# Interface mutations in a nanobody designed against a gamma-glutamylcyclotransferase family protein

The target was a gamma-glutamylcyclotransferase family protein from Desulfobulbaceae.

Target sequence: MHYLVFVYGTLKKGFSNHRLLTGAEFVGAAQTLEKFAMYYSTGTPIVLKEEAVSPIFGELYRVDEKILAALDSLEGHPDWYRREQVDISVDDGGQGKRLETAWLYFSLDKRGMLVPSGKFLSEVEPQW

Starting nanobody, numbered sequentially along the chain: EVQLVESGGGLVQAGGSLRLSCVASGIDIENRVMAWYRQPPGNERDWVATIRRDGTPVADSVKGRFTVSRDNAKNTLYLQMNSLEPEDTATYYCWDLENLIWGQGTLVTVSS

Folding the sequences together gives this model.
């Protein structure tokens, strides 16, 4: 069984936790249709479901059950972060963009400073 | 090849403490994302704790009682378990999230 997972933080290509997606299929660059709020604290972004600031930008992956379990462990689901299905616009290298539904890990706690753009760009530099 | 070997399990009275070890070979655990799971008798494996660069999340059921740490020089992951309760009885496994590799497990039995 395969699952679509939208990643917006350290799981993205070139970021510290991307190795957990080894063996997953990269589907494409993506963004949420609905607006949420991204915050940044100490090298890590979080996304809050209940605040509407911007689309969240990231990447869409197709993962198997074993990789999904590893991502759940990384995020401490459901006690630390909780994944929920959201609507995603993805550019998978074809003409135009398509709509998918994918898992997104939401933080249960607000921390750090708002990232108004919804884009996590660096683990070591300011996001704004 | 990657291998994980858990140890430190045993029989302990409620309220007691144990420290579990997971010795890794074939990988360097420094800055690696690793986790502890437990499987109570007749049940599925439950997540216990994860160690990652930016934090050590733990399950609500063990928060304040269990602590995960690592000793990079010994290439060893630890789970410190305090204030043990009978419901903590399980086989405890360490897990390398990057290679999807499990250890063989170590049994912890907490008697009332």
């Amino acid at each position: 069984m395969h699952y679509l997972v939208f990643v917006y933080g350290t799981l993205k290509k070139g970021f510290s936790n991307h190795r957990l997606l080894t063996g997953a299929e990269f589907v494409g660059a993506a963004q949420t249709l609905e607006k949420f709020a991204m915050y940044y604290s100490t090298g890590t972004p979080i996304v809050l479901k209940e605040e509407a600031v911007s689309p969240i930008f990231g990447e869409l992956y197709r993962v198997d059950e074993k990789i999904l379990a590893a991502l759940d462990s990384l995020e401490g689901h459901p006690d630390w972060y909780r994944r929920e299905q959201v609507d995603i616009s993805v550019d998978d290298g074809g003409q135009g963009k398509r709509l998918e539904t994918a898992w997104l890990y939401f933080s249960l706690d607000k921390r750090g400073m708002l990232v108004p753009s919804g884009k996590f760009l660096s683990e070591v530099e300011p996001q704004w | 090849e990657v291998q994980l070997v858990e140890s430190g399990g045993g029989l302990v009275q409620a309220g007691g403490s144990l420290r579990l070890s997971c010795v890794a070979s074939g990988i360097d655990i420094e800055n690696r994302v690793m986790a502890w799971y437990r499987q109570p008798p007749g049940n599925e494996r439950d997540w216990v704790a994860t160690i990652r660069r930016d934090g050590t999340p733990v399950a609500d059921s063990v928060k304040g009682r269990f602590t995960v740490s690592r000793d990079n020089a010994k290439n060893t992951l630890y789970l410190q378990m305090n204030s043990l309760e009978p419901e903590d009885t399980a086989t405890y496994y360490c897990w390398d999230l990057e290679n999807l590799i499990w250890g063989q497990g170590t049994l912890v039995t907490v008697s009332s």

Every structure and effect reported here was computed rather than measured.

## The CDR loops and the target's helical surface

When R32L+E98D was introduced into the starting design, predicted binding weakened. Binder R32 in CDR1 had no stable target contact, whereas E98 in CDR3 lay against target R19 and L20 and formed a salt bridge with R19. The shorter aspartate may have reached R19 poorly, but the mutant could not be placed reliably.

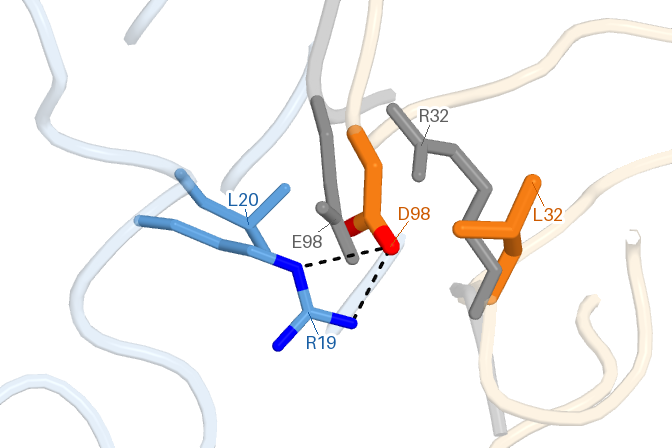
R32L+E98D near target R19 and L20, with old side chains in gray, new ones in orange and target residues in blue. The close-ups each come from a single predicted structure, whose polar contacts are dashed; a bond that most other predictions lack is treated as absent in the text.

P57K+W95F+L97F was predicted to weaken binding greatly. Binder P57 in CDR2 had rested on target W80; in CDR3, W95 had covered target A69 and A70, and L97 had met target L20, A70, S73 and L74. Three packing sites changed at once, and the uncertain model implicated none individually.

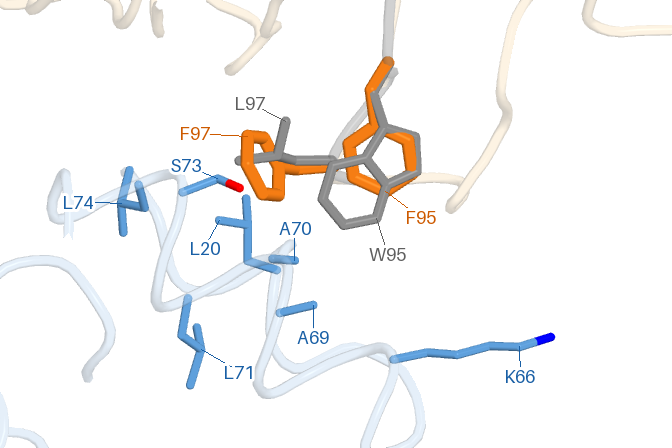
W95F and L97F, overlaid on the earlier pose, near target L20, A69, A70, S73 and L74.

For R53Y+L97I+E98Y, the computed consequence was a loss of binding. The tyrosines removed the charges behind two salt bridges, from binder R53 in CDR2 to target E123 and from binder E98 to target R19, while isoleucine reshaped a packing residue. Any of these could have mattered, as no dependable complex emerged.

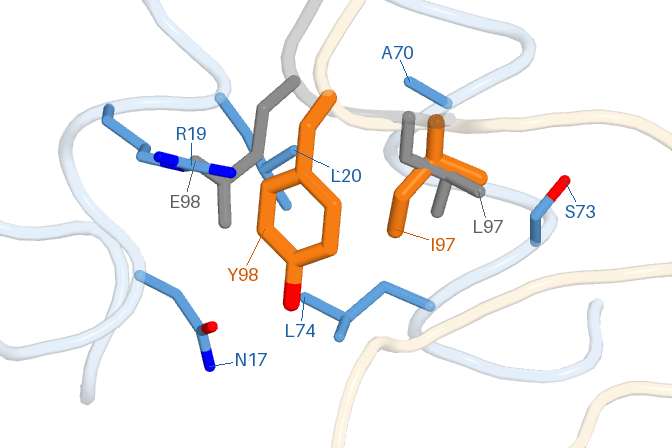
L97I and E98Y beside target R19, L20, S73 and L74.

Versus the running best, still the starting design, V33R+D54E was predicted to bind far worse. Binder V33 in CDR1 had touched target L20 and L74, and binder D54 in CDR2 had hydrogen-bonded to target T44. The new contacts were unresolved, but a long, charged arginine plausibly suited the two leucines poorly.

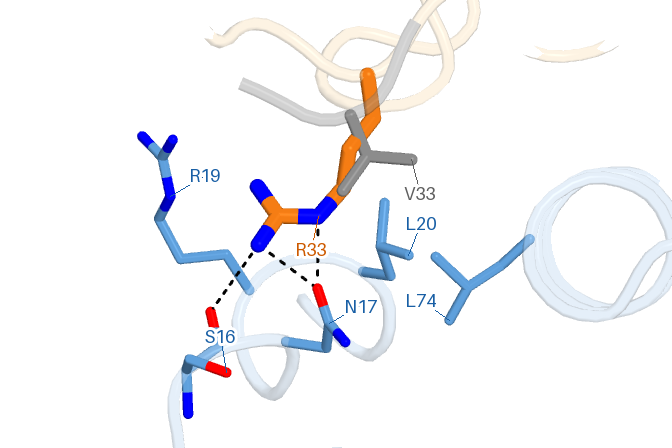
V33R near target R19, L20 and L74.

R53Q+L97R yielded a much looser predicted binder, with no clear docking arrangement. Glutamine could not retain the salt bridge to target E123, and arginine put a charge where leucine had met the largely nonpolar patch around target L20 and L74. Either change may have contributed.

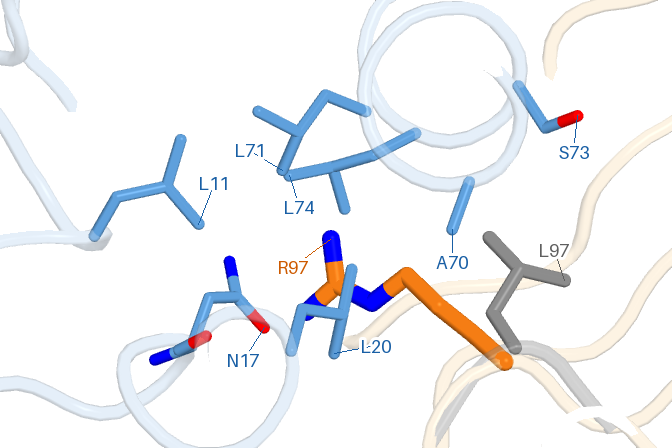
L97R, overlaid on the earlier pose, among target L20, A70, S73 and L74.

The V33I+R52K+E98D mutant was expected to lose much of its affinity. Binder R52 in CDR2 had hydrogen-bonded to the target's L74 backbone, paired with its E75 and leaned on its L74 and W80. Lysine may not have reproduced this network, although the two accompanying mutations and an unreliable model left the cause open.

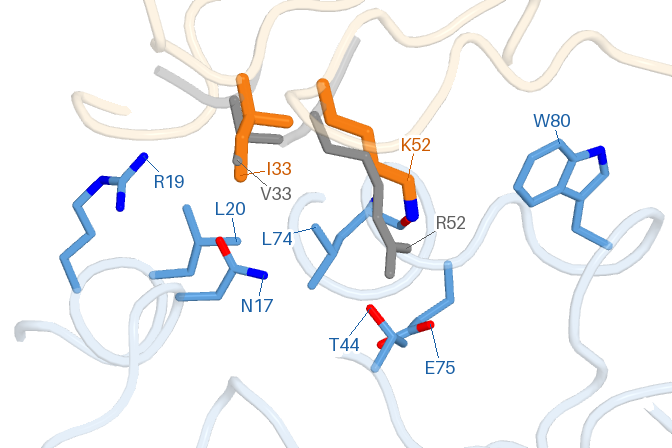
R52K and V33I with target L20, L74, E75 and W80.

When V33P+E98Q was introduced, predicted binding improved, and this mutant became the running best. Binder P33 retained contact with target L74 but not L20, while binder Q98 stayed against target R19 and L20 without the salt bridge. Elsewhere, binder D54 and W95 gained packing against target T44 and S73, respectively. Proline may have stiffened CDR1 favorably, but neither mutation was tested alone.

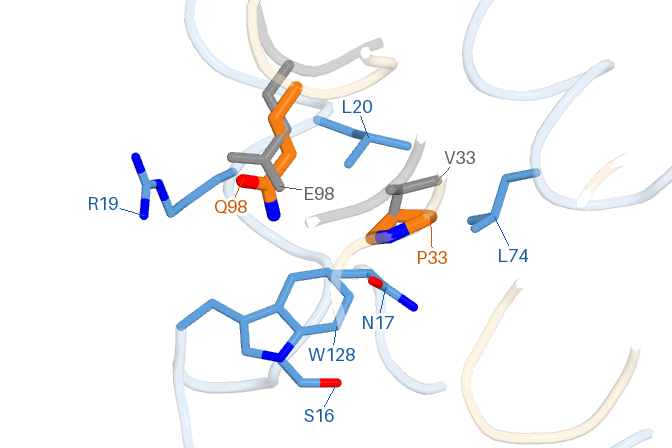
V33P+E98Q beside target R19, L20 and L74.

## CDR2 at the target's loops, with CDR3 alongside

In our computational screen, G55S was predicted to weaken binding severely. Binder G55 in CDR2 had only grazed target W80, and the serine mutant could not be positioned with confidence, so contacts did not explain the loss. The loop may have needed a backbone shape most accessible to glycine.

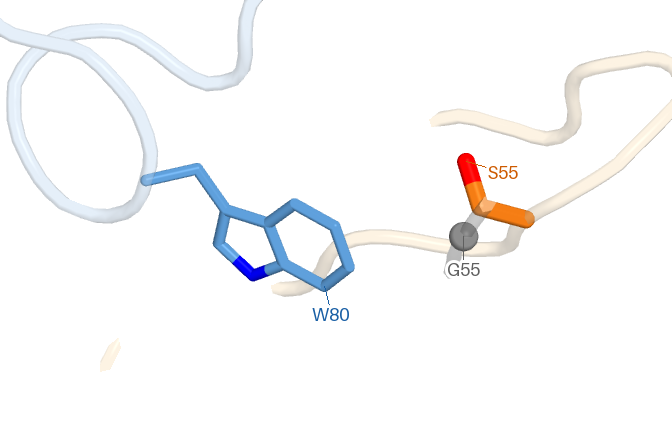
G55S next to target W80.

The computed consequence of R53H+W95Y+Q98E was a gain in binding, and all three mutations were carried forward. Binder H53 traded the salt bridge with target E123 for a hydrogen bond to target T44, and the restored E98 paired again with target R19. Binder Y95 only brushed target A70 and S73, while binder W47 and R52 lost packing against target S73 and L74, respectively. The polar gains may have outweighed the lost packing.

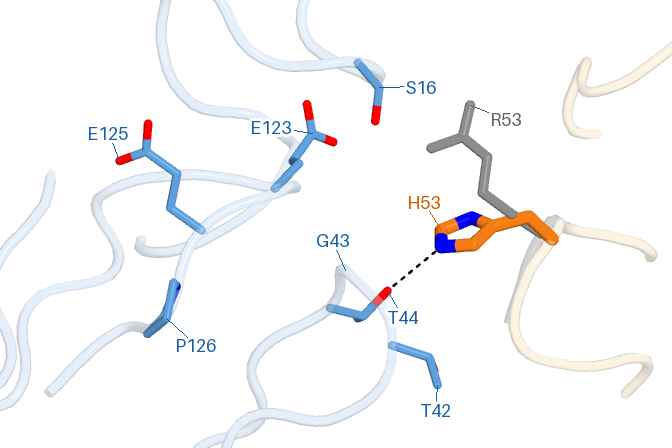
R53H near target T42, T44 and E123.

Versus this new running best, G55A+L97E was modelled as binding far worse, with no trustworthy placement. It again replaced the CDR2 glycine, and it put a carboxylate where binder L97 had contacted target L20, S73 and L74. Loop strain and burial of a charge were both plausible costs.

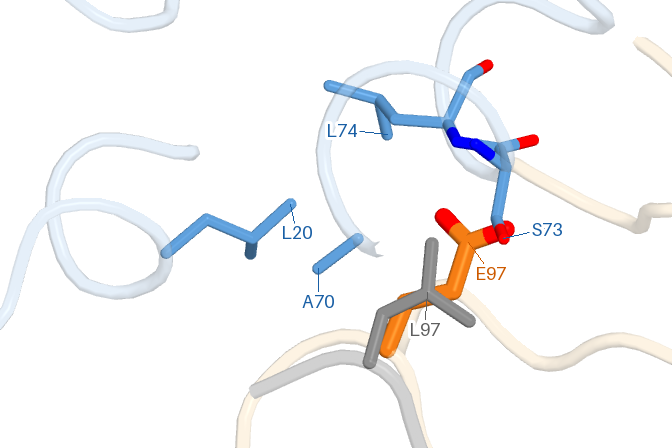
L97E, overlaid on the earlier pose, facing target L20, A70, S73 and L74.

D54S+E98Q+N99S yielded a much looser binder in the prediction. Binder D54 had by now formed a salt bridge with target R111 besides its contacts with target T44, whereas binder N99 in CDR3 had no consistent partner. Removing the acidic partners of both target R111 and R19 may have been costly, although Q98 had appeared in an earlier improvement and the new geometry was uncertain.

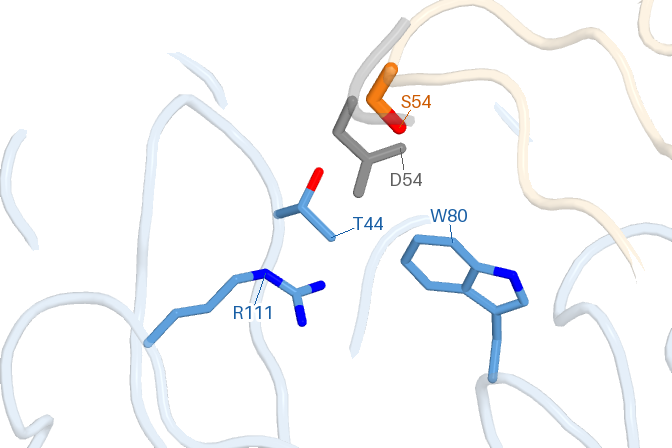
D54S with target T44, W80 and R111.

The A59H+N99Y mutant was expected to suffer a large loss of affinity. Binder A59 in CDR2 had only skimmed target D79, and binder N99 had no lasting contact to lose. The larger rings may have crowded the interface, but the model was too uncertain to show this.

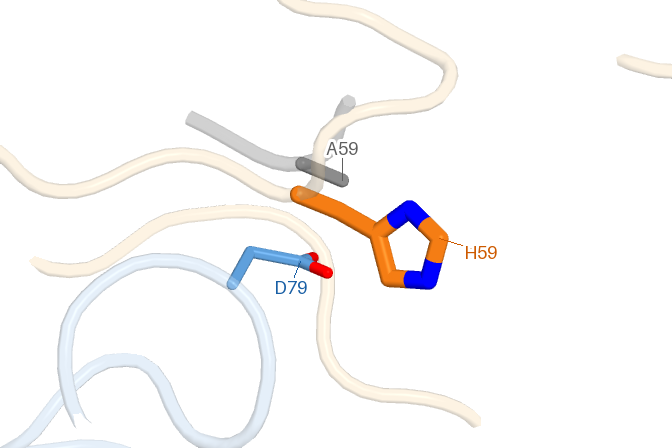
A59H beside target D79.

When D54N alone was introduced into the running best, predicted binding fell sharply and no reliable complex formed. Asparagine preserves aspartate's approximate size but lacks its charge. This suggested that the carboxylate mattered in this background, whether for engaging target R111 and T44 or for shaping CDR2.

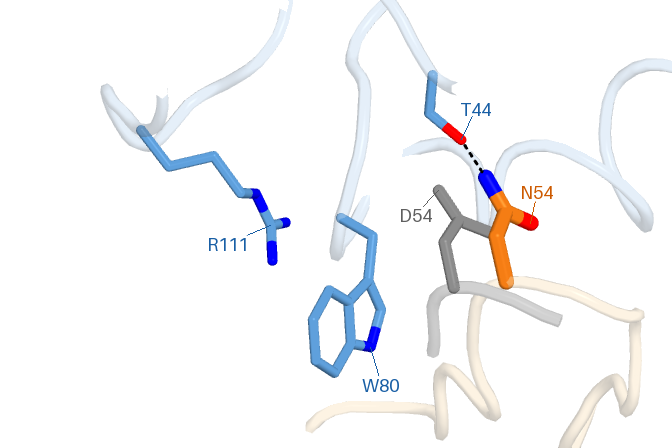
D54N near target T44, W80 and R111.

## CDR3 and its neighbors around target L20, L74 and W80

Y95I+L97F was predicted to weaken binding greatly. Binder Y95 had made only light contact with target A70 and S73, while binder L97 had sat against target L20, S73 and L74. Without a credible pose, this mutant alone could not distinguish the effect of losing one ring from that of adding another.

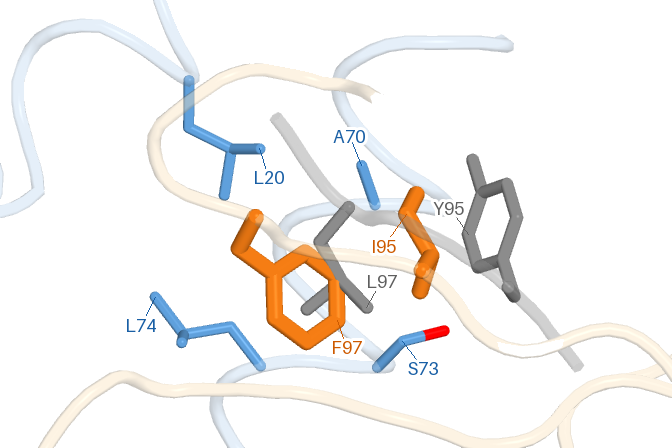
Y95I+L97F by target L20, A70, S73 and L74.

For L97N, the computed consequence was a large loss of binding. Its contacts could not be assigned, but asparagine is close to leucine in size and much more polar. The patch around target L20 and L74 therefore appeared to require a nonpolar partner.

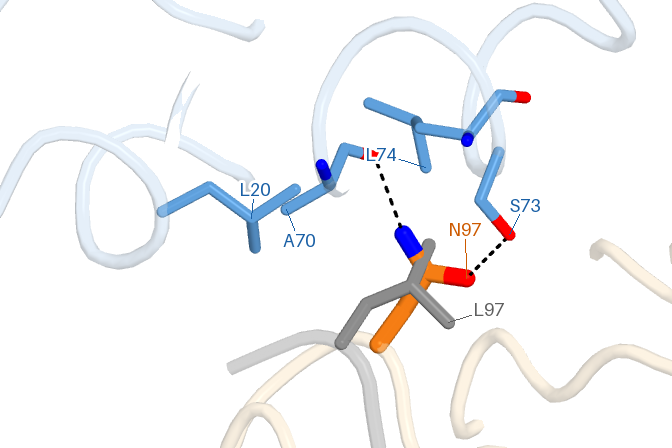
L97N facing target L20, A70, S73 and L74.

Versus the running best, L97F alone was predicted to bind better, and it was retained. Binder F97 met the same target residues, L20, S73 and L74, perhaps covering them more fully. Binder W47 regained packing against target S73, binder H53 added a hydrogen bond to the target's T42 backbone, and binder D54 exchanged its contacts with target T44 for packing against target W80. Binder Y37 lost its packing against target S73.

The failed Y95I+L97F mutant differed from this one only by Y95I, which implicated that isoleucine despite the sparse contacts at its position.

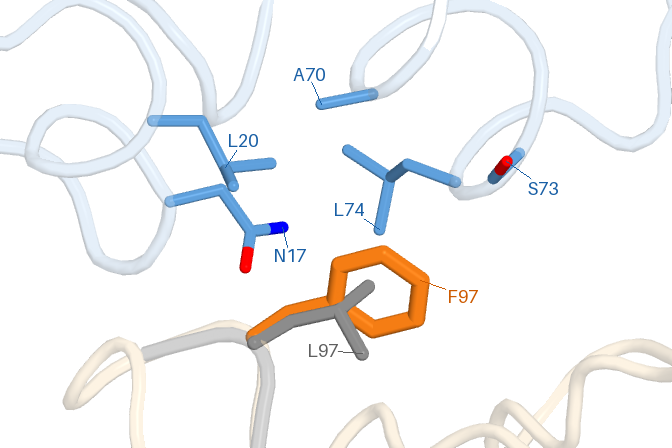
L97F, with the old binder overlaid on the new pose, among target L20, A70, S73 and L74.

P57I+Y95H, applied to the F97 design, yielded a looser predicted binder. Binder I57 kept proline's contact with target W80 but lost that with target G76, and binder H95 lacked even tyrosine's faint contact with target L20. Binder T50 gained packing against target W80, but the newly acquired contacts of binder H53 and D54 disappeared, suggesting a less favorable CDR2 arrangement.

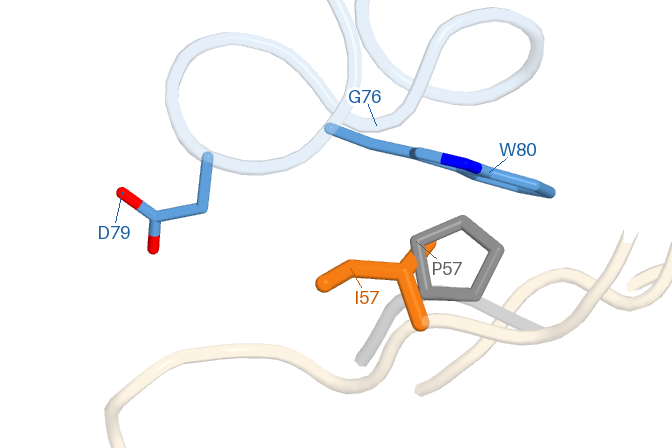
P57I beside target G76, D79 and W80.

The P33I+H53D+F97A mutant was expected to lose affinity. Binder I33 reached both target L20 and L74, but binder D53 lost the hydrogen bonds to target T42 and T44, and the small A97 touched only target A70. The nanobody shifted, gaining some packing elsewhere while breaking the hydrogen bond from its Y37 to target S73 and the salt bridge from its R52 to target E75. These losses probably outweighed the gains.

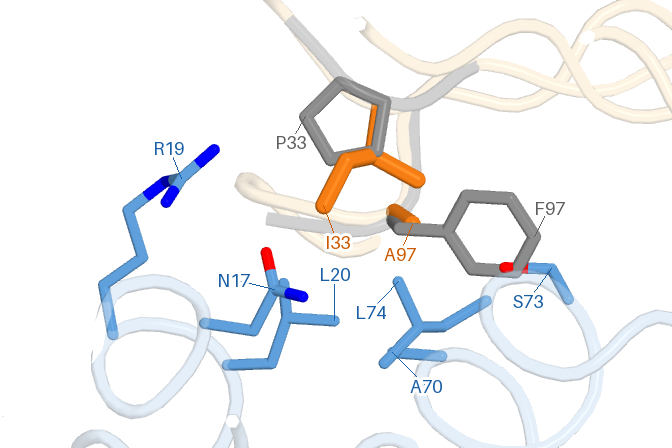
F97A and P33I, with the old binder overlaid on the new pose, near target L20, A70, S73 and L74.

## The whole interface

The best design carried V33P+R53H+W95Y+L97F. It had a confidently modelled interface and was predicted to bind far better than the starting nanobody.

Final sequence: EVQLVESGGGLVQAGGSLRLSCVASGIDIENRPMAWYRQPPGNERDWVATIRHDGTPVADSVKGRFTVSRDNAKNTLYLQMNSLEPEDTATYYCYDFENLIWGQGTLVTVSS

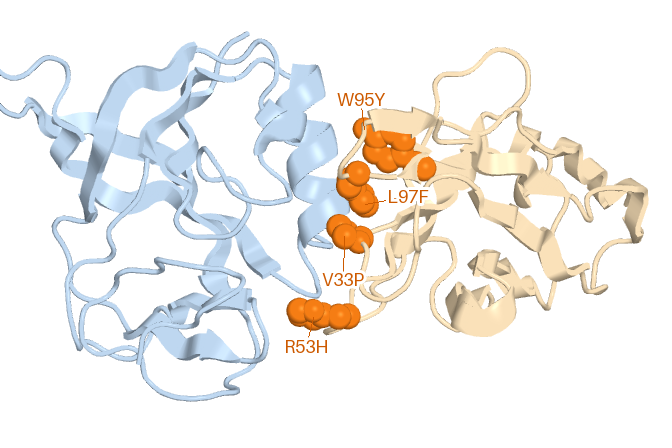
The final complex, with the target in pale blue, the binder in pale orange and side chains that differ from the start as orange spheres.

The predictions favored nonpolar coverage of the patch formed by target L20, S73 and L74, with phenylalanine at binder position 97 and the compact P33 alongside. Framework Y37 and W47 and CDR2 T50 also held target S73. Binder R52 bridged target L74, E75 and W80, binder H53 hydrogen-bonded to target T42 and T44, and binder P57 covered target G76 and W80. A salt bridge to target R19 appeared dispensable: in the final model, binder N99 and L100 engaged that arginine while binder E98 lay against target S16.

The predictions also favored keeping binder D54 and G55, although the final aspartate's only contact was with target W80. Single-residue comparisons argued against asparagine at binder positions 54 and 97, serine at 55, and isoleucine at 95 alongside F97. Charged or very small residues at 97, arginine at 33 and lysine at 52 also appeared unfavorable, but were tested only in combination.